The binder covered a largely helical surface of a sulfurtransferase from Halobacteria, where exposed hydrophobic side chains lay beside loops bearing polar and charged groups.

Target sequence: MATREFVAENVDEDGAAIPILDMRSPAEYRGEDQRGDLDRFGHVTGATNLNFVQSIDDEAGRLRTPEELETLWIDDAGLSPDETAVAYCQTAIRASVGWFVLDQFGFEDVRNYEGSWADWGTLSEDEGYYYTTGEDSGTIVDTFA

The starting design was a minibinder of 66 residues: QTYRERFKELFEKYYDGDDAEEIGEEGFDFFTDKFGFDDDDFAEIDDDEFEKITAIFAYLWMLKNR

Backbone model:
Amino acid sequence: MATREFVAENVDEDGAAIPILDMRSPAEYRGEDQRGDLDRFGHVTGATNLNFVQSIDDEAGRLRTPEELETLWIDDAGLSPDETAVAYCQTAIRASVGWFVLDQFGFEDVRNYEGSWADWGTLSEDEGYYYTTGEDSGTIVDTFA
Amino acid sequence: QTYRERFKELFEKYYDGDDAEEIGEEGFDFFTDKFGFDDDDFAEIDDDEFEKITAIFAYLWMLKNR
């Protein structure tokens, strides 16, 4: 598990020092799909948007192949199996599922930010809890369709 | 219908083992106990996302049983 303090220690105005995965939809990541009664919407500054559903090949009815998953996780998201990463979503449910998949494929130090956006969306930048809104370069597009 | 009941029902759709009902029941309990989720947490996800969550668990359990 990752606390809000752990996430903040790794985030500044310019980005994140470790991989932070926002496992929500791109519209949530941009702050356009606004879930919950929160003060702000967007994503943790420096987070990469990797929607948890991208682990599934819906047409085939199974998980993506290991090669496809490595493309998403390593090539696109910049994860390393040996390094610490954070996953979050709205309330951590989707990120916990993403964590399970990553764990089964050898990513041993992915930490679930339990508070997720439901927590981060209540915090302030004055206290060091930086966030970003709108379209940015962090969204991973499904390249397998 | 509770989230537990929905999960169990959807799990049988994606898990093709004879023990699907038992695994679905135990899987939901393990998942919710491990992360401490309650109904308020589930209310923040939509129906399609809930089904996708269930599908992923079913696929992972099938991988473990190979």

Its second and fourth helices lay against the target's Phe52, Ile93, Val97 and Phe100, while its third helix and the following loop met the target's Arg35, Gln90, Thr91 and Arg94. All structures and binding outcomes described here came from computation, and none was measured. Each candidate was made from the current lead, initially the starting design, and compared with it.

## Candidate 1: arginine at 42

Changing phenylalanine 42 to arginine greatly reduced predicted binding. Phe42, in the binder's third helix, had rested against the target's Ile93, whereas the variant could not be placed on the target with confidence. A charged group probably made a poor partner for that hydrocarbon side chain.

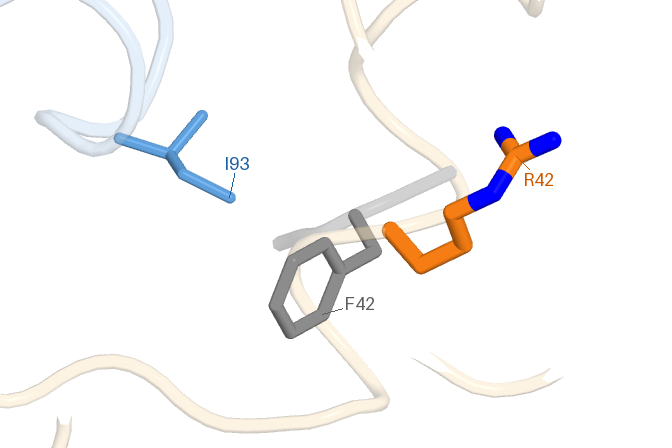
Phenylalanine 42 to arginine beside the target's Ile93, with the old side chain in gray, the new one in orange and target residues in blue. Throughout, dashed lines are the polar contacts of just the one model drawn; a bond that most other predictions lack is treated as absent in the text.

## Candidate 2: glutamate at 42

With phenylalanine 42 changed to glutamate, the design was much less likely to bind, by the model. Again no reliable complex emerged. Since both charges fared badly, losing the hydrophobic ring beside the target's Ile93 seemed more important than the sign of the charge.

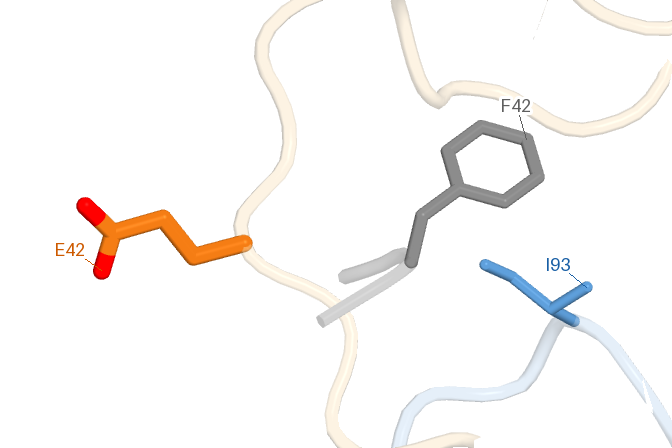
Phenylalanine 42 to glutamate near the target's Ile93, with the variant laid onto the earlier design's pose.

## Candidate 3: positions 37, 41 and 43

Together, phenylalanine 37 to leucine, aspartate 41 to serine and alanine 43 to aspartate reduced predicted binding. The binder's loop residue Phe37 had covered the target's Ala92, Ile93 and Ser96, and Asp41 had hydrogen-bonded to Thr91 through the backbone; Ala43 had no consistent partner. The variant's placement was uncertain, and no single change could be blamed.

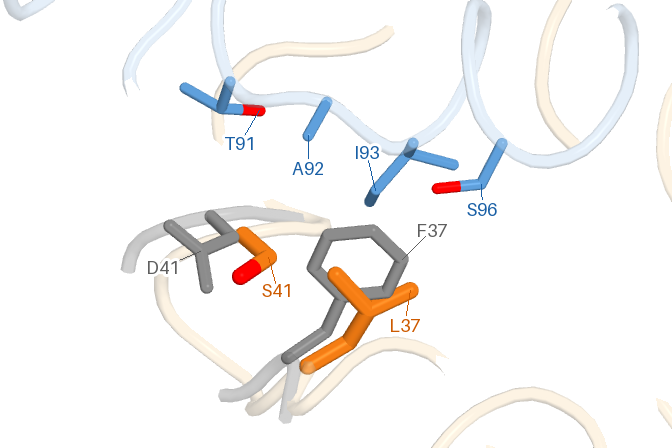
Phenylalanine 37 to leucine and aspartate 41 to serine, with the target's Thr91, Ala92, Ile93 and Ser96.

## Candidate 4: positions 35, 44 and 55

Predicted binding improved when phenylalanine 35 to tryptophan, glutamate 44 to glutamine and alanine 55 to leucine were combined. In the second helix, the larger Trp35 kept the target's Ser96 and exchanged Phe100 for Met1, Trp99 and Asn112. The binder's Gln44 retained a backbone hydrogen bond to the target's Arg35 and added a hydrogen bond to Gln90, as suits an amide able to both donate and accept. Leu55 reached the target's Ile56 and Gly61, where alanine had made no steady contact.

Any of these gains might have offset the binder's Lys34 leaving the target's Phe100. All three changes passed into the current lead.

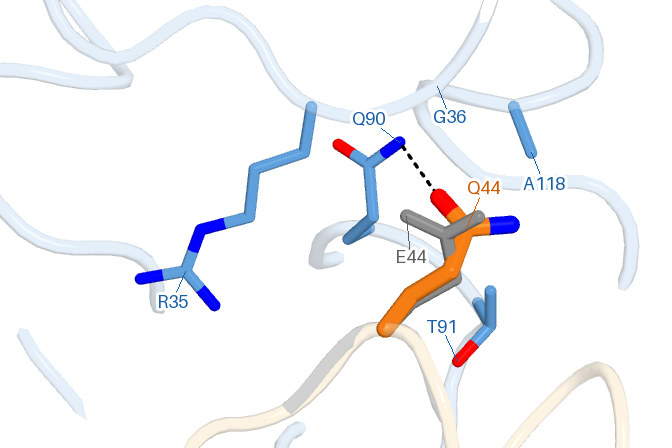
Glutamate 44 to glutamine, with the target's Arg35, Gly36, Gln90 and Thr91.

## Candidate 5: valine at 37

Changing phenylalanine 37 to valine left predicted binding essentially unchanged. The smaller side chain still touched the target's Ile93 but no longer reached Ala92 or Ser96, suggesting that those contacts were dispensable. The current lead kept phenylalanine.

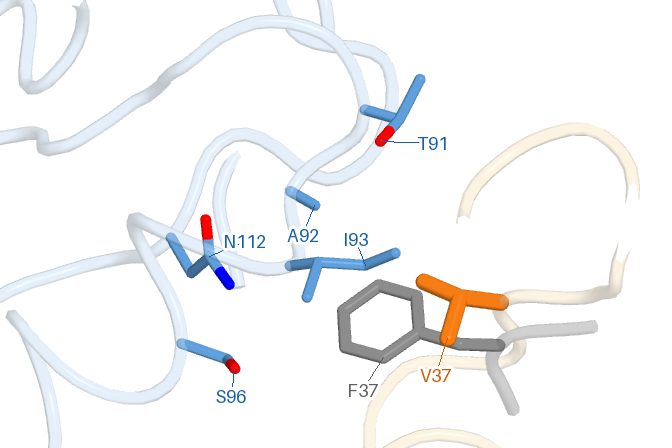
Phenylalanine 37 to valine, with the target's Ala92, Ile93 and Ser96.

## Candidate 6: positions 31, 41 and 56

A candidate carrying phenylalanine 31 to tryptophan, aspartate 41 to proline and isoleucine 56 to valine was less likely to bind, by the model. Trp31 added a hydrogen bond to the target's Ser96, and Pro41 kept the backbone bond to Thr91 but stopped packing against it. The shorter Val56 lost the target's Phe52, and the binder's Leu55 lost the target's Ile56. Thinner packing may have outweighed the new bond.

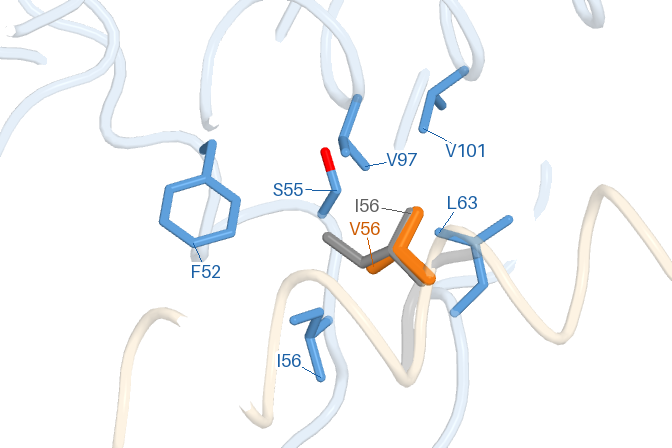
The binder's isoleucine 56 to valine, with the target's Phe52, Ile56, Leu63 and Val97.

## Candidate 7: leucine at 41

Aspartate 41 to leucine sharply reduced predicted binding. Leucine lost the backbone bond to the target's Thr91 and only grazed Ile93. The binder's Gln44 also lost its bond to the target's Arg35, and Ile45 left Arg94, suggesting that the whole third-helix segment had shifted.

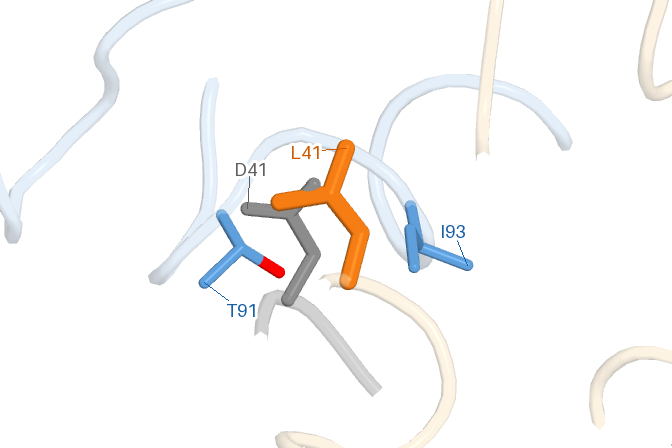
Aspartate 41 to leucine, with the target's Thr91 and Ile93.

## Candidate 8: arginine at 49

Predicted binding was greatly reduced by changing glutamate 49 to arginine. From the fourth helix, Glu49 had formed salt bridges with the target's Arg35 and Arg94, despite the like charge of Glu28 nearby. The variant found no dependable position, plausibly because attraction to those arginines had become repulsion.

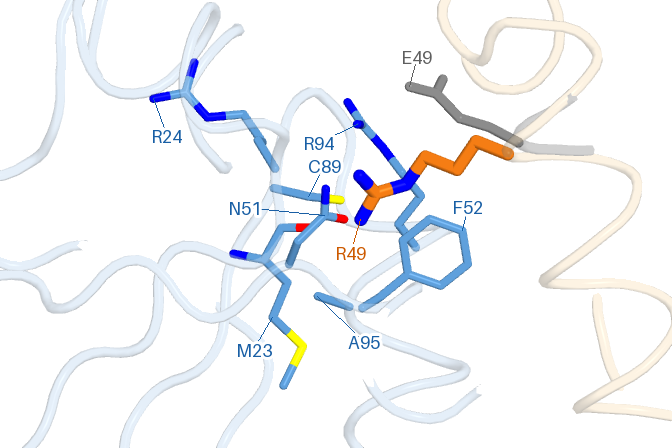
Glutamate 49 to arginine near the target's Phe52 and Arg94, with the variant laid onto the earlier design's pose.

## Candidate 9: positions 41, 49 and 60

Combining aspartate 41 to leucine, glutamate 49 to threonine and leucine 60 to asparagine made the design far less likely to bind, by the model. No trustworthy complex was obtained. Threonine lacked the charge for Glu49's salt bridges, and polar asparagine replaced a leucine that had nestled among the target's Phe100, Val101 and Gln104. Leu41 had already been costly alone, so the effects of the other changes remained unknown.

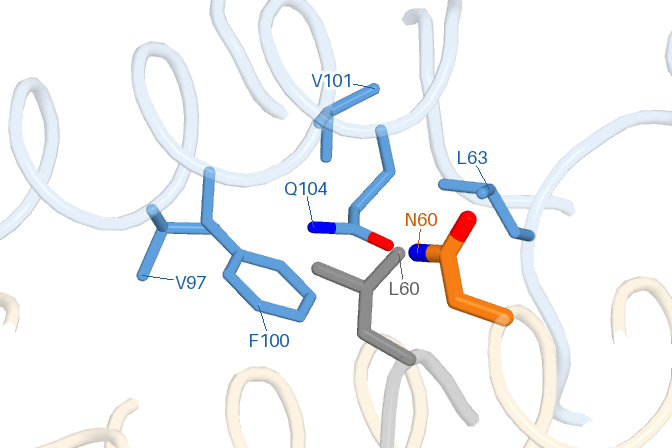
Leucine 60 to asparagine, with the target's Val97, Phe100, Val101 and Gln104.

## Candidate 10: phenylalanine at 44

Changing glutamine 44 to phenylalanine brought a large reduction in predicted binding. Gln44 had hydrogen-bonded to the target's Arg35 and Gln90 and lain against Thr91, but the variant's position was unresolved. A bulky ring without polar groups probably fitted badly among these loops.

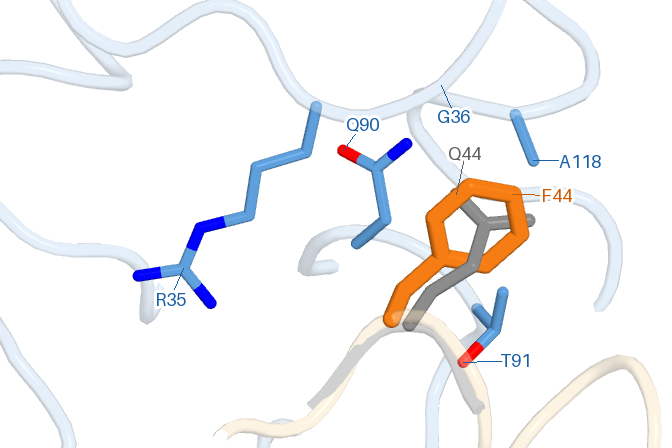
Glutamine 44 to phenylalanine, with the target's Arg35, Gln90 and Thr91.

## Candidate 11: leucine at 42

Phenylalanine 42 to leucine left predicted binding much reduced. Leucine still met the target's Ile93, yet the binder's Lys34 and Trp35 both lost the target's Trp99, and Trp35 also lost Met1. Hydrophobicity alone was apparently insufficient: the phenyl ring may have helped to position the second helix.

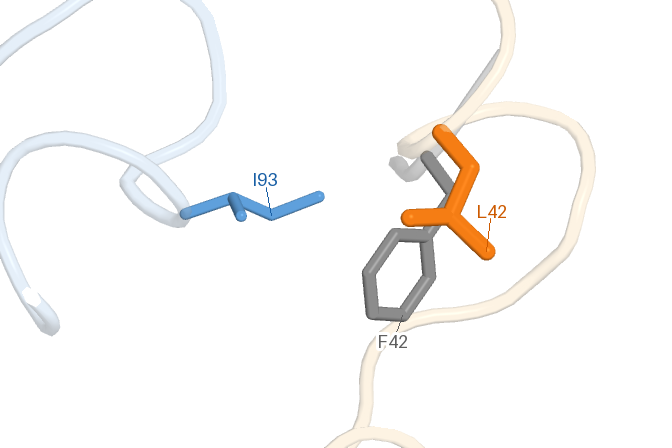
Phenylalanine 42 to leucine, beside the target's Ile93.

## Candidate 12: alanine at 45

After isoleucine 45 was changed to alanine, the model rated the design much less likely to bind. This loop residue had packed against the target's Arg94, whereas alanine merely brushed Arg35. Arginine has a hydrocarbon stem beneath its charged tip, and a methyl group was probably too small to cover it.

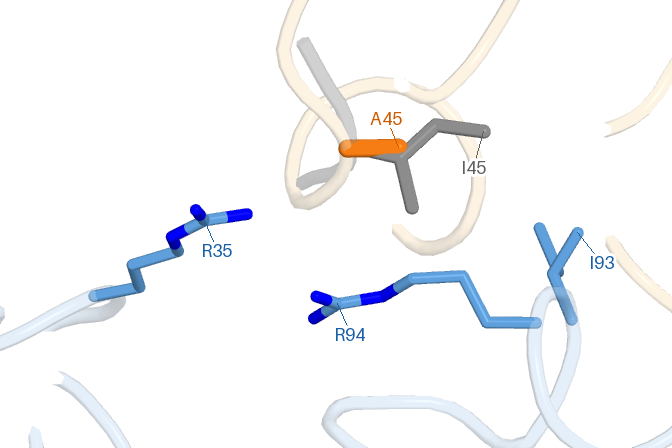
Isoleucine 45 to alanine, with the target's Arg35, Ile93 and Arg94.

## Candidate 13: methionine at 55

Leucine 55 to methionine improved predicted binding. Met55 kept the target's Ile56 but gave up Gly61. Elsewhere, the binder's Phe57 and Trp61 gained the target's Val97 and Phe100, respectively, while the binder's Ile56 lost the target's Leu63. The flexible, unbranched side chain may have let the fourth helix settle differently. This candidate became the current lead.

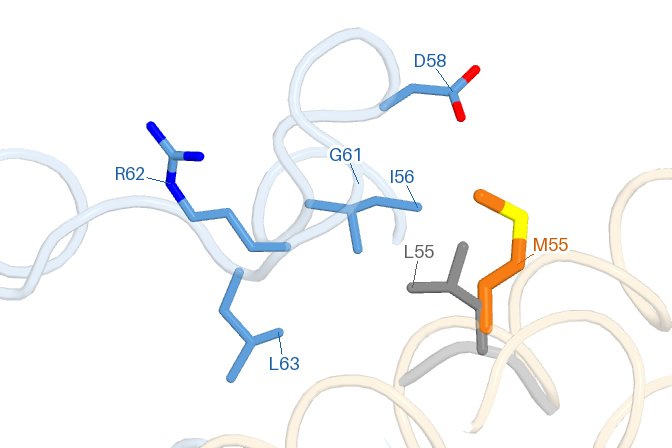
Leucine 55 to methionine, with the target's Ile56, Gly61 and Leu63.

## Candidate 14: threonine at 46

With aspartate 46 changed to threonine, the design was more likely to bind, by the model. This loop position gave up its salt bridge to the target's Arg35 and kept only a glancing contact. The binder's Ile53 gained the target's Arg94, while Phe57 lost Val97. These contacts did not readily explain the improvement, but they suggested that the bridge was expendable. Thr46 was carried into the current lead.

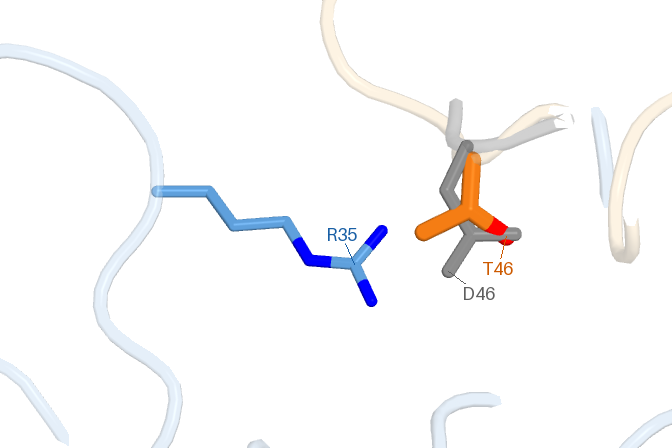
Aspartate 46 to threonine, beside the target's Arg35.

## Candidate 15: positions 35, 41 and 42

Tryptophan 35 to methionine, aspartate 41 to serine and phenylalanine 42 to isoleucine together reduced predicted binding greatly. Ser41 and Ile42 preserved their predecessors' contacts, but Met35 held only the target's Ser96. The binder's Phe30 lost the target's Ser96 and Phe100, and Lys34 lost Trp99, although Met55 gained Gly61. Removing either aromatic ring could have loosened the second helix.

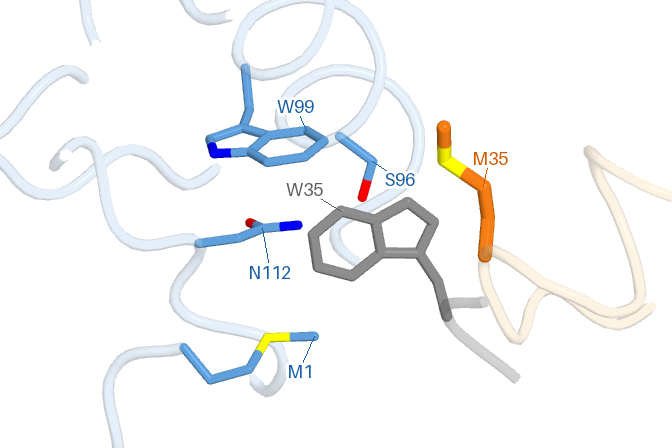
Tryptophan 35 to methionine, with the target's Met1, Ser96, Trp99 and Asn112.

## Candidate 16: positions 37, 44 and 53

A large reduction in predicted binding followed phenylalanine 37 to isoleucine, glutamine 44 to asparagine and isoleucine 53 to leucine. Ile37 touched only the target's Ile93, and the shorter Asn44 lost the hydrogen bond to Gln90. Leu53 traded the target's Arg94 for Ile93, and the binder's Phe30 lost Ser96. Valine's earlier tolerance at 37 hinted that the cost lay elsewhere, but no change was isolated.

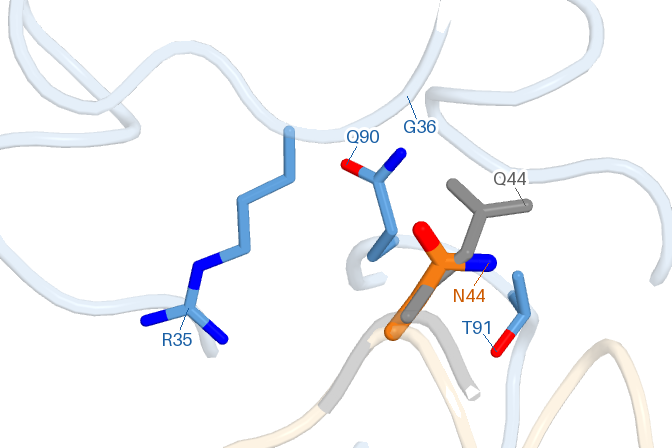
Glutamine 44 to asparagine, with the target's Arg35, Gln90 and Thr91.

## Candidate 17: arginine at 37

Phenylalanine 37 to arginine made the design far less likely to bind, by the model. Arginine lost the target's Ser96 but kept Ala92 and Ile93, formed a salt bridge with Glu114, and hydrogen-bonded to the backbones of Thr91 and Glu114. The added contacts did not account for the outcome; perhaps they failed to repay the cost of stripping water from a charged group.

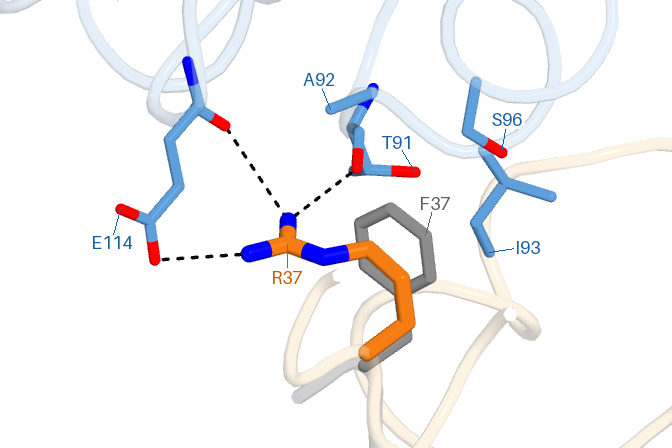
Phenylalanine 37 to arginine, with the target's Thr91, Ala92, Ile93 and Glu114.

## The resulting design and its target

Candidate 14 was the best design overall, with a confidently modelled interface and predicted binding greatly improved over the start. It carried phenylalanine 35 to tryptophan, glutamate 44 to glutamine, aspartate 46 to threonine and alanine 55 to methionine.

Final sequence: QTYRERFKELFEKYYDGDDAEEIGEEGFDFFTDKWGFDDDDFAQITDDEFEKITMIFAYLWMLKNR

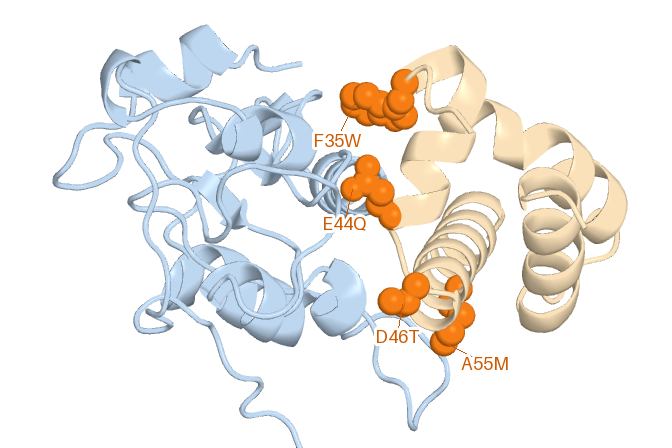
The whole final complex, with the target in pale blue, the binder in pale orange and side chains differing from the start as orange spheres.

The predictions favored broad hydrophobic coverage of the target's Phe52, Ile56, Ile93, Val97 and Phe100, supplied by binder residues including Phe30, Phe31, Ile53, Ile56, Phe57 and Leu60. They favored phenylalanine at binder position 42 and a nonpolar residue at 37, both against the target's Ile93, and methionine over leucine at 55. Tryptophan at 35, reaching the target's Trp99, and glutamine at 44, bonding to Gln90, were supported only as part of a combination.

Near the target's Arg35, Thr91 and Arg94, the predictions favored binder residues Asp41, Ile45 and Glu49: an aspartate bonded through the backbone, a sizeable hydrophobic side chain and a salt-bridging carboxylate. Neutral threonine was preferred to aspartate at 46. The choices to avoid, by the model, were charge or leucine at 42, arginine at 37 or 49, leucine at 41, phenylalanine at 44 and alanine at 45.